Designing a nanobody against the YodL-like protein of Bacillus coahuilensis

Target, the YodL-like protein: MWEKVAQKTFFEYELTLYQTEQFGDKKGYQLVHRDTILGSTHDFALEVLYKMLNVQDSIPADYKGRYVSTGDIVQIDEGRKGSTFYRLEVGGWNRINRIHLR

Starting nanobody (numbered sequentially, not by an antibody scheme): EVQLAESGGGLVEPGGSLRLSCAASGRVSNIIQIGWGRQAPGKQRELVATIFGRGLEVYVDSVKGRFTISRDNAKNTVYLQMNSLKPEDTAVYYCNALEKIGPGKTEVSWGQGTQVTVSS

Folding the sequences together gives this model.
């Protein structure tokens, strides 16, 4: 069969941002933002969320969290593929086990 | 639903410029993300530049400093100004939009594509 099956390279990522009550806390994460971002990679989606919530003019009016900073956790939900969790650390976003979302 | 119509593609020499247009029509008030993707022959479609409803612009690294996305809200039109074009920018360029259609529900729309060819 010569026809290519369309490869899905753009995904609707559902991102959920969690922050602790105080910077530096190790537990007590709360949902502070959720968004849907069309992208081709997790890195792109994380970059969009970071910029959206760290550029003052881009922050949604109803956002009540801190600027996104080290220790914050993002869940990326891809539907049937499940969820992946990232924590912002020195040097960037690192994949983590969901057990750290306490 | 949202309908997207691209124009402005063509053949250009390396170092040249092109400006793509994407006219959005239909249910445009709920568009939360609109931008451009591209697909080169034999490659997967990739996002190039995106503008969000609050004005945030995001670019992939390969086009930063060369491409500029902009929006004319009066015309419901999004533009991609492409400067300093390189042969590796050759692709079909697609406009895309993410629309919020209900609580927790979104819908993606794509245009038909416009060919950009950068060749000497």
């Amino acid at each position: 069969m010569w026809e290519k099956v369309a490869q899905k390279t753009f995904f609707e990522y559902e991102l959920t941002l969690y922050q602790t009550e105080q910077f530096g806390d190790k537990k007590g994460y709360q949902l502070v933002h959720r968004d849907t971002i069309l992208g081709s990679t997790h890195d792109f989606a994380l970059e969009v969320l970071y910029k959206m919530l760290n550029v003052q003019d881009s922050i949604p009016a109803d956002y009540k969290g801190r600027y996104v900073s080290t220790g914050d956790i993002v869940q990326i939900d891809e539907g049937r593929k499940g969820s992946t969790f990232y924590r912002l650390e020195v040097g960037g976003w690192n994949r983590i086990n969901r057990i750290h979302l306490r | 639903e949202v309908q997207l119509a691209e124009s402005g593609g063509g053949l250009v020499e390396p170092g040249g410029s092109l400006r793509l247009s994407c006219a959005a029509s239909g249910r445009v008030s709920n568009i939360i993300q609109i931008g451009w993707g591209r697909q080169a022959p034999g490659k997967q479609r990739e996002l190039v530049a995106t503008i969000f409803g609050r004005g945030l612009e995001v670019y992939v690294d390969s086009v930063k400093g060369r491409f500029t996305i902009s929006r004319d809200n009066a015309k419901n039109t999004v533009y991609l100004q492409m400067n300093s074009l390189k042969p590796e920018d050759t692709a079909v360029y697609y406009c895309n939009a993410l629309e919020k259609i209900g609580p927790g529900k979104t819908e993606v729309s794509w245009g038909q594509g416009t060919q950009v060819t950068v060749s000497s």

All structures and binding effects described here came from computational prediction, and none was measured.

1. The first mutation was R54F in the binder's CDR2, where Arg54 hydrogen-bonded to the backbone of target Asp57, Ser58 and Ile59. The change was predicted to destabilize the complex, so the starting design remained the template, the best design so far and the basis for the next step. The variant could not be placed reliably on the target. A phenyl ring cannot donate arginine's hydrogen bonds, which was a plausible cause.

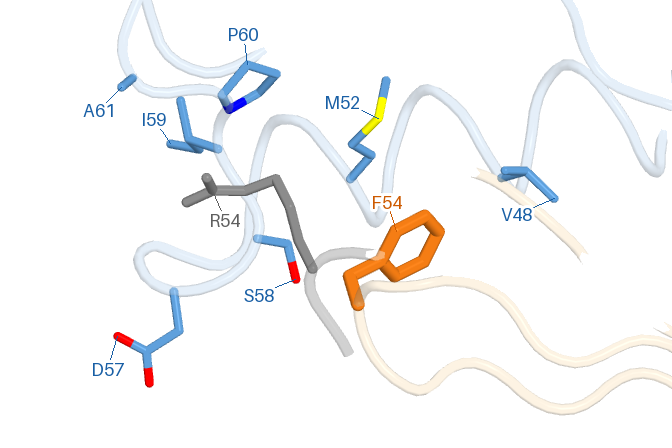
R54F is shown near target Asp57, Ser58 and Ile59, with the old side chain in gray, the new one in orange and target residues in blue. In every panel, a dashed line is a polar contact in that particular model; only those that persist from model to model count as bonds in the text.

2. R54H+V108Y changed the same arginine along with CDR3 Val108, which rested against target Glu12 and Leu38. The predicted effect was negative, and the binding geometry was uncertain. Histidine may have been unable to reach the target backbone, or tyrosine may have been too large for the valine's place; the pairing left the cause open.

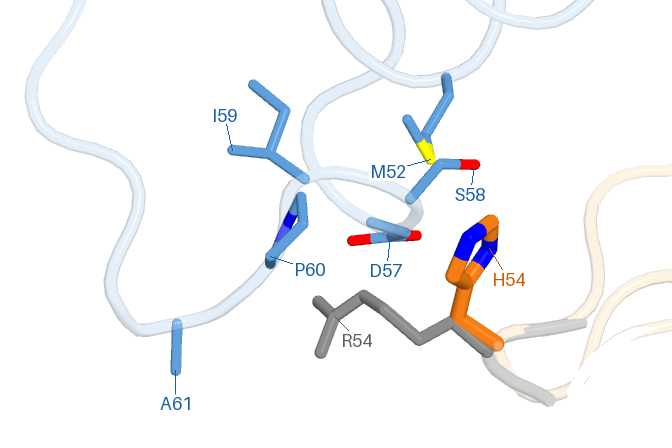
R54H is shown beside target Asp57, Ser58 and Ile59.

3. T106Q+V108S altered CDR3, where Thr106 hydrogen-bonded to target Glu12 and touched target Thr36, and Val108 met target Glu12 and Leu38. This variant was predicted to bind more weakly. No dependable arrangement emerged, but the longer glutamine could have displaced the hydrogen bond, and serine would offer Leu38 less nonpolar surface.

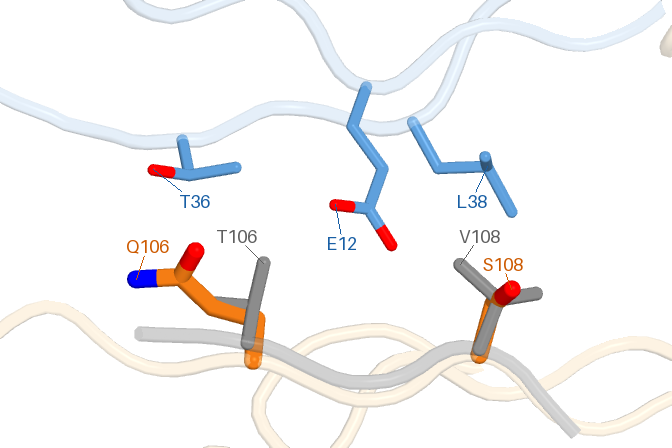
T106Q+V108S is shown with target Glu12, Thr36 and Leu38.

4. T106Q+V108G again replaced the binder's hydrogen-bonding threonine, this time also removing the side chain that lay against target Leu38. The result was a predicted loss, with no trustworthy structure to inspect. Glycine gives up packing and makes a backbone more flexible, although the glutamine shared with step 3 could equally have explained both outcomes.

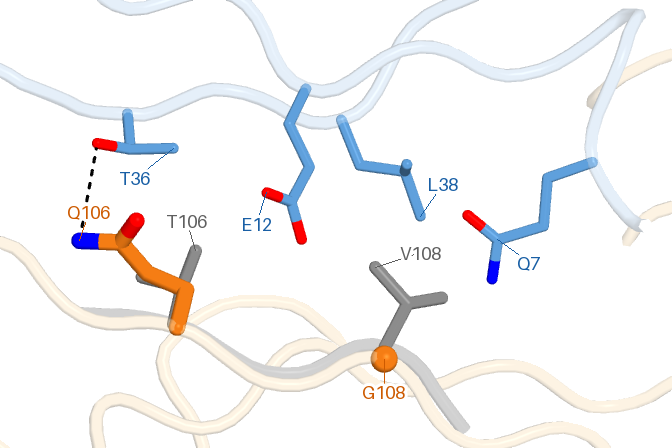
T106Q+V108G is shown with target Gln7, Glu12, Thr36 and Leu38.

5. Q33Y fell in CDR1, where Gln33 lay against target Leu38 and hydrogen-bonded to its backbone. The mutation was predicted to impair binding, and the nanobody's position became uncertain. A bond to backbone demands a particular reach and angle, which a bulky, rigid tyrosine probably could not reproduce.

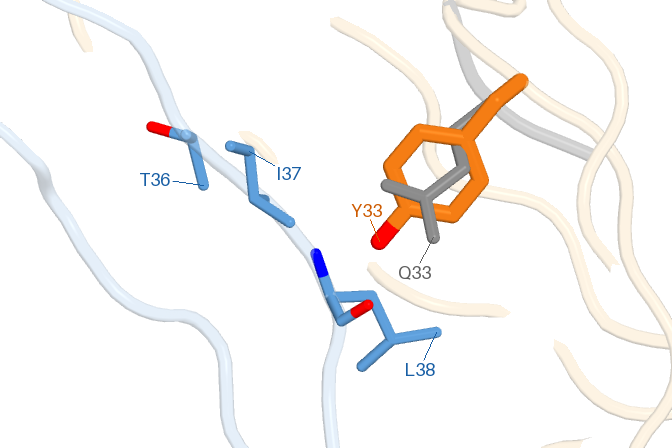
Q33Y is laid onto the earlier design's pose, beside target Thr36, Ile37 and Leu38.

6. T106I changed only the binder threonine that bonded to target Glu12 and touched target Thr36. It was predicted to destabilize the complex. The new contacts could not be assigned with confidence. Isoleucine keeps threonine's branched shape but is larger and has no hydroxyl, so loss of the bond to the Glu12 carboxylate was a reasonable explanation.

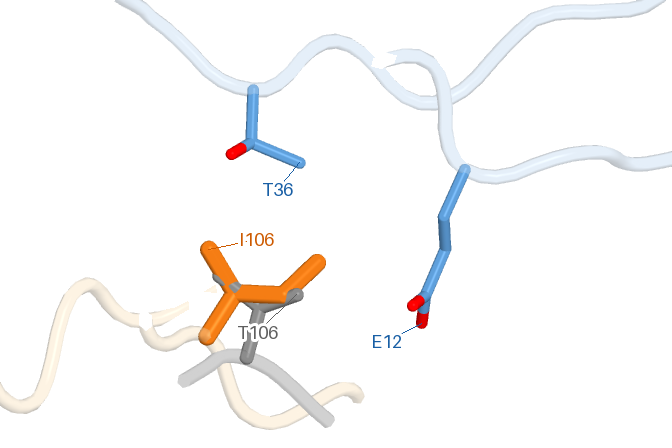
T106I is shown next to target Glu12 and Thr36.

7. R54Y put tyrosine in place of the binder arginine that held the target backbone from Asp57 to Ile59. The predicted effect was negative, and no reliable binding mode was found. Tyrosine can donate a hydrogen bond, but in this template its ring may have held the hydroxyl in an unsuitable place.

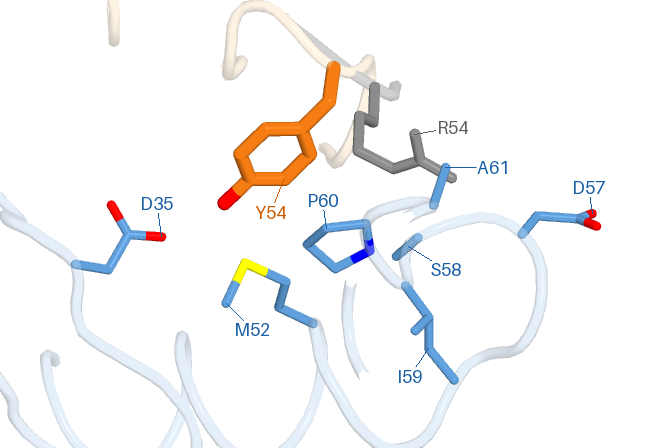
R54Y is shown with target Met52 and the stretch from Asp57 to Ala61.

8. R54N exchanged that same backbone-binding arginine for a short, neutral amide. Predicted binding was essentially unchanged, and the template kept Arg54. Binder Asn54 touched target Ser58 and hydrogen-bonded to its backbone. This suggested that a suitably placed hydrogen bond mattered more here than length or positive charge.

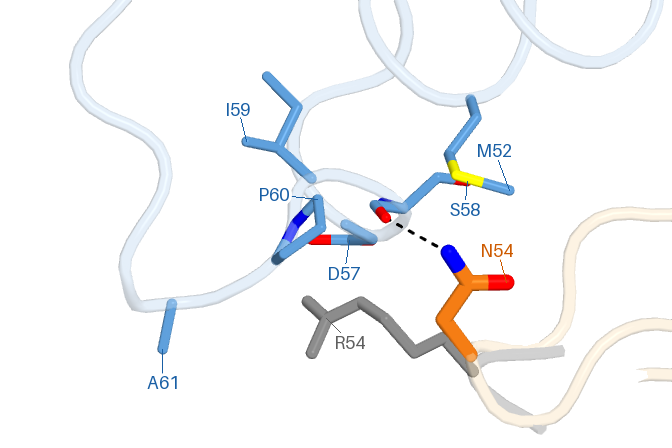
R54N is shown near target Asp57, Ser58 and Ile59.

9. Q33P+L98E replaced binder Gln33, the partner of the target Leu38 backbone, and CDR3 Leu98, which contacted target Glu12 and Thr36. The variant was predicted to bind more weakly, and its placement was unresolved. Either mutation could have been responsible: proline lacks the side-chain amide and constrains the loop, while glutamate would bring a negative charge close to that of Glu12.

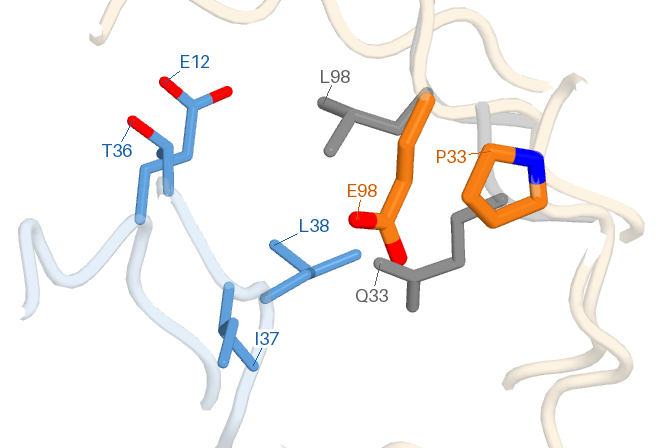
Q33P+L98E is shown with target Glu12, Thr36, Ile37 and Leu38.

10. G55N added a side chain at CDR2 Gly55, which had no steady contact with the target. It was predicted to stabilize the complex, and the variant became the template. Asn55 itself only grazed target Asp57 and Ser58, but binder Thr50 now met target Phe44, and binder Phe52 reached target Asp35 and Ile37. The benefit may therefore have been indirect, with the replacement of a flexible glycine settling CDR2 against the target.

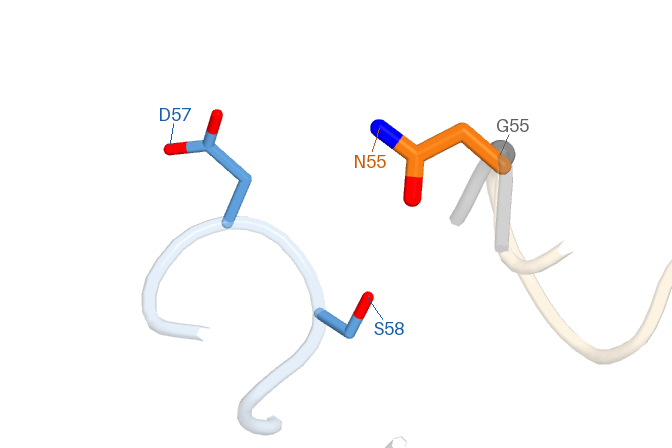
G55N is shown beside target Asp57 and Ser58.

11. F52H changed the CDR2 phenylalanine that sat among target Asp35, Ile37, Val48 and Met52. The predicted gain was large, and the mutation was carried forward. His52 kept contact with Asp35, Ile37 and Val48 and added a hydrogen bond to Asp35. Nearby, binder Asn55 bonded to the backbone of target Asp57, and binder Leu56 reached target Ser58. Histidine probably suited this mixed patch because it offered a flat ring to the nonpolar residues and a hydrogen-bond donor to the carboxylate, whereas phenylalanine supplied only the ring.

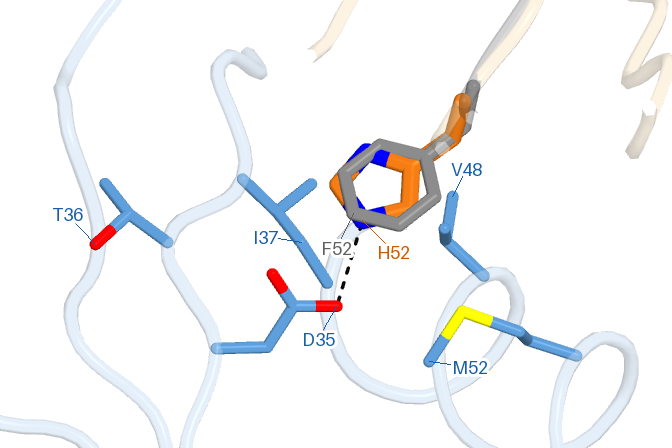
F52H is shown among target Asp35, Ile37, Val48 and Met52.

12. L56T+G104R altered CDR2 Leu56, which touched target Val48, Lys51, Met52 and Ser58, and CDR3 Gly104, which had no lasting contact. The pair was predicted to improve binding greatly, and both mutations entered the template. Thr56 retained Lys51 and Met52, while Arg104 only brushed target Glu14. The backbone of binder Glu57 gained a hydrogen bond to target Lys51, which was no longer close to the like charge of binder Lys64. Binder Val58 reached target Glu47, and binder Asn55 traded its bond to target Asp57 for contact with Ser58. The smaller threonine may have let Lys51 settle more favorably, and arginine may have added attraction to an acidic surface, but neither mutation was tried alone.

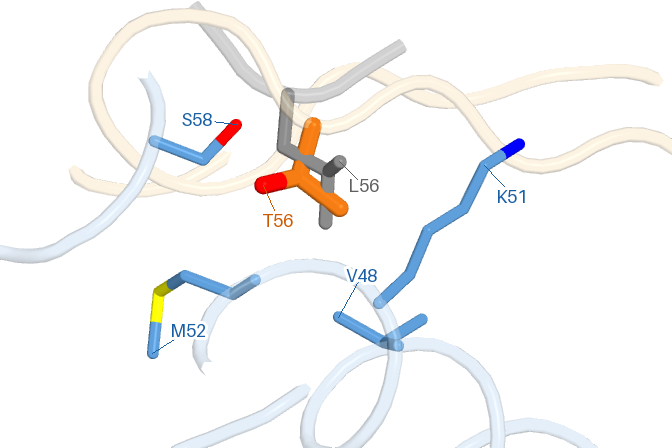
L56T is shown with target Val48, Lys51, Met52 and Ser58.

13. T56M put a long, nonpolar side chain where binder Thr56 met target Lys51 and Met52. The outcome was a predicted loss, so threonine stayed. Met56 reached farther, to target Val55 and Ser58, and binder Asn55 regained its bond to the target Asp57 backbone. However, target Lys51 lost its bond to binder Glu57 and again lay near binder Lys64, as it had with leucine at position 56. The polar surroundings of Lys51 apparently counted for more than the extra packing.

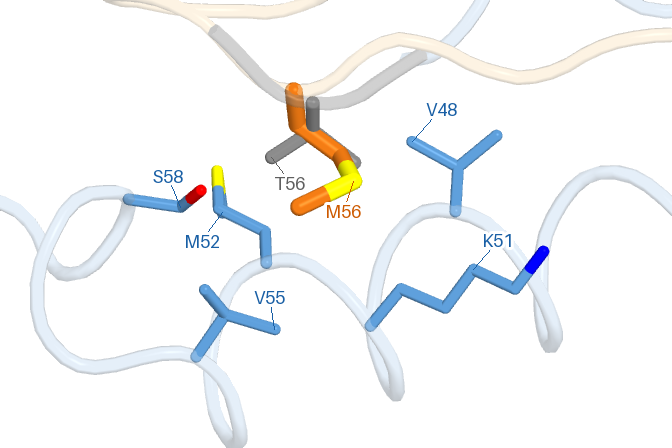
T56M is shown near target Lys51, Met52, Val55 and Ser58.

14. I32M changed CDR1 Ile32, which made only glancing contact with target Thr36. The predicted effect was neutral, and the mutation was not kept. Met32 lay more fully against Thr36, but that contact probably offered too little to outweigh the cost of ordering a flexible side chain.

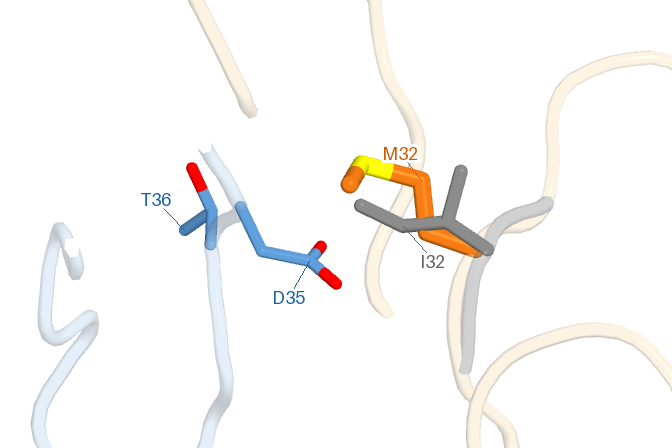
I32M is shown beside target Asp35 and Thr36.

15. I32Y+V58I replaced the same lightly engaged isoleucine together with CDR2 Val58, which lay on target Phe44, Glu47 and Val48. The combination was predicted to destabilize the complex. Tyr32 rested against target Thr36, Ile58 added target Lys51 to the valine's contacts, and binder Asn96 touched target Leu38. These added contacts did not explain the result. Crowding near Lys51 was one possibility, but a cost from the tyrosine could not be excluded.

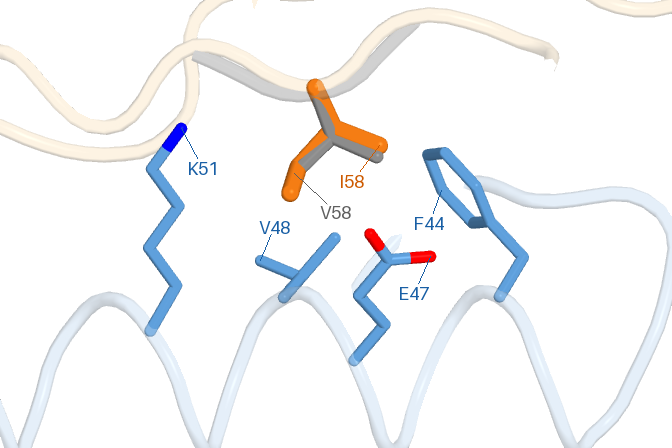
V58I is shown with target Phe44, Glu47, Val48 and Lys51.

16. L98I moved the branch point of CDR3 Leu98, which in this template contacted target Glu12, Thr36 and Ile37. The variant was predicted to bind more weakly. Ile98 kept Ile37 and picked up target Leu38, but left Glu12 and Thr36. Since the two side chains have the same size and similar hydrophobicity, shape was the likely cause, with leucine better able to span these target strands.

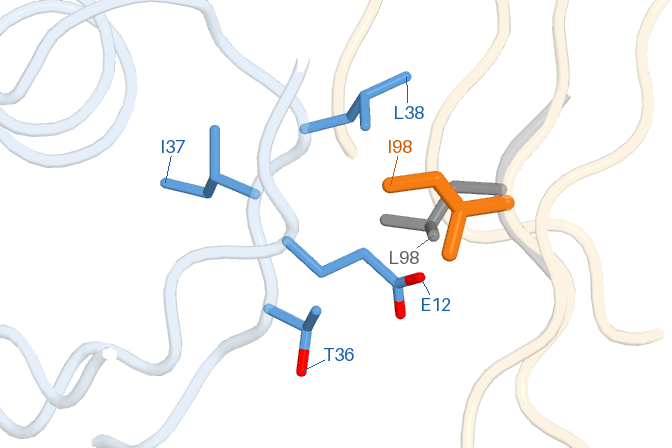
L98I is shown against target Glu12, Thr36, Ile37 and Leu38.

17. N55I+T56V made neighboring CDR2 residues nonpolar. Asn55 by now hydrogen-bonded to target Ser58, and Thr56 touched target Lys51 and Met52. The predicted effect was negative. Ile55 lay against target Asp57 and Ser58 without a hydrogen bond, while Val56 kept the threonine's contacts and added target Val48. Losing the bond to Ser58 was a plausible cause, though removal of the threonine hydroxyl may also have contributed.

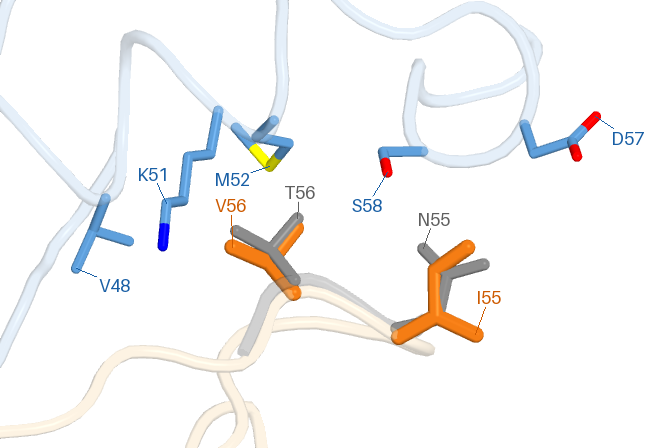
N55I+T56V is shown with target Val48, Lys51, Met52, Asp57 and Ser58.

18. R54Y was tried again, now in a template where binder Arg54 bonded only to the backbone of target Asp57. Predicted binding stayed about the same, and arginine was retained. Tyr54 gave up that bond and leaned on target Ile59 and Pro60. The same mutation had been a predicted loss in step 7, so the remodelled CDR2 had probably become less dependent on position 54 for its hold. A mutation's effect can change when its neighbors do.

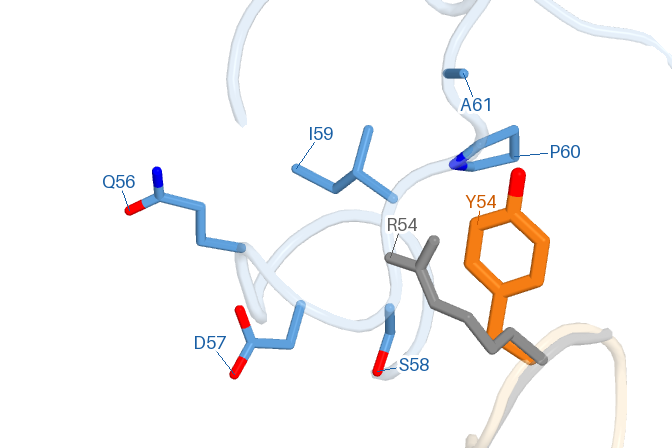
R54Y is shown near target Asp57, Ser58, Ile59 and Pro60.

19. N55F placed an aromatic ring where binder Asn55 touched and hydrogen-bonded to target Ser58. It was predicted to impair binding and was not adopted. Phe55 contacted target Asp57 instead, and binder Arg54 lost its bond to that residue's backbone, although binder Thr56 gained contact with target Val48. In agreement with step 17, this polar stretch of the target seemed better served by a small amide than by a hydrophobic group.

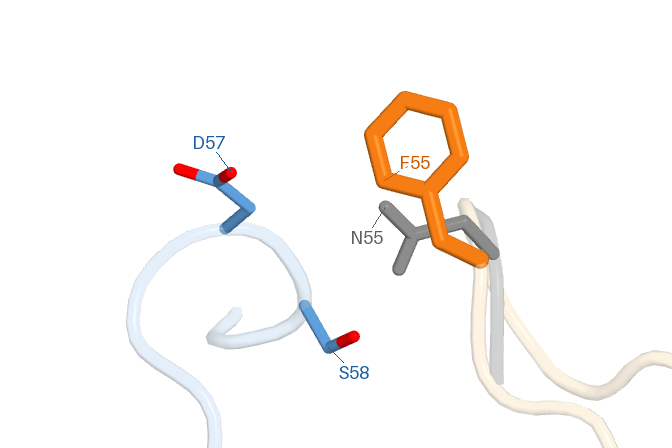
N55F is shown beside target Asp57 and Ser58.

The best design overall was the template established in step 12, carrying F52H+G55N+L56T+G104R. It was predicted to bind far more tightly than the starting nanobody, and its interface was modelled with confidence.

Final nanobody: EVQLAESGGGLVEPGGSLRLSCAASGRVSNIIQIGWGRQAPGKQRELVATIHGRNTEVYVDSVKGRFTISRDNAKNTVYLQMNSLKPEDTAVYYCNALEKIGPRKTEVSWGQGTQVTVSS

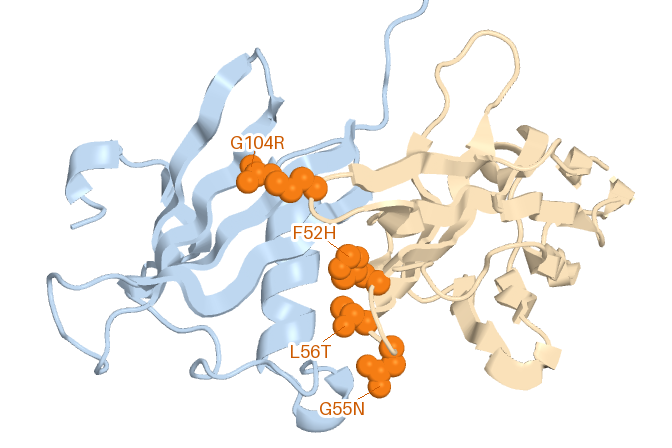
The whole final complex is shown with the target in pale blue, the binder in pale orange and the side chains of F52H+G55N+L56T+G104R as orange spheres.

Against this target, the predictions favored a CDR2 with compact polar side chains. The clearest case was His52, whose ring could bond to target Asp35 while lying against target Ile37, Val48 and Met52. Asn55 suited target Ser58, and the small Thr56 went with a hydrogen bond from the binder backbone to target Lys51. Binder position 54 favored a donor able to reach the target backbone, arginine or asparagine, until the rest of the loop had changed. Arg104 arrived together with Thr56, so its own value remained unknown.

Elsewhere, the predictions favored keeping the binder's Gln33 amide for the backbone of target Leu38, its Thr106 hydroxyl for target Glu12, and the shape of Leu98 across the target strands. The small, nonpolar Val58 and Val108 also stayed, though they were only ever mutated alongside other residues. Framework Arg45, Leu47 and Trp110 gathered around target Phe10 and were never varied. The changes to avoid, by these predictions, were hydrophobic or aromatic replacements for the hydrogen-bonding residues at binder positions 33, 55 and 106, and a long side chain at position 56. Matching the target's polar groups appeared to matter more than touching more of its surface.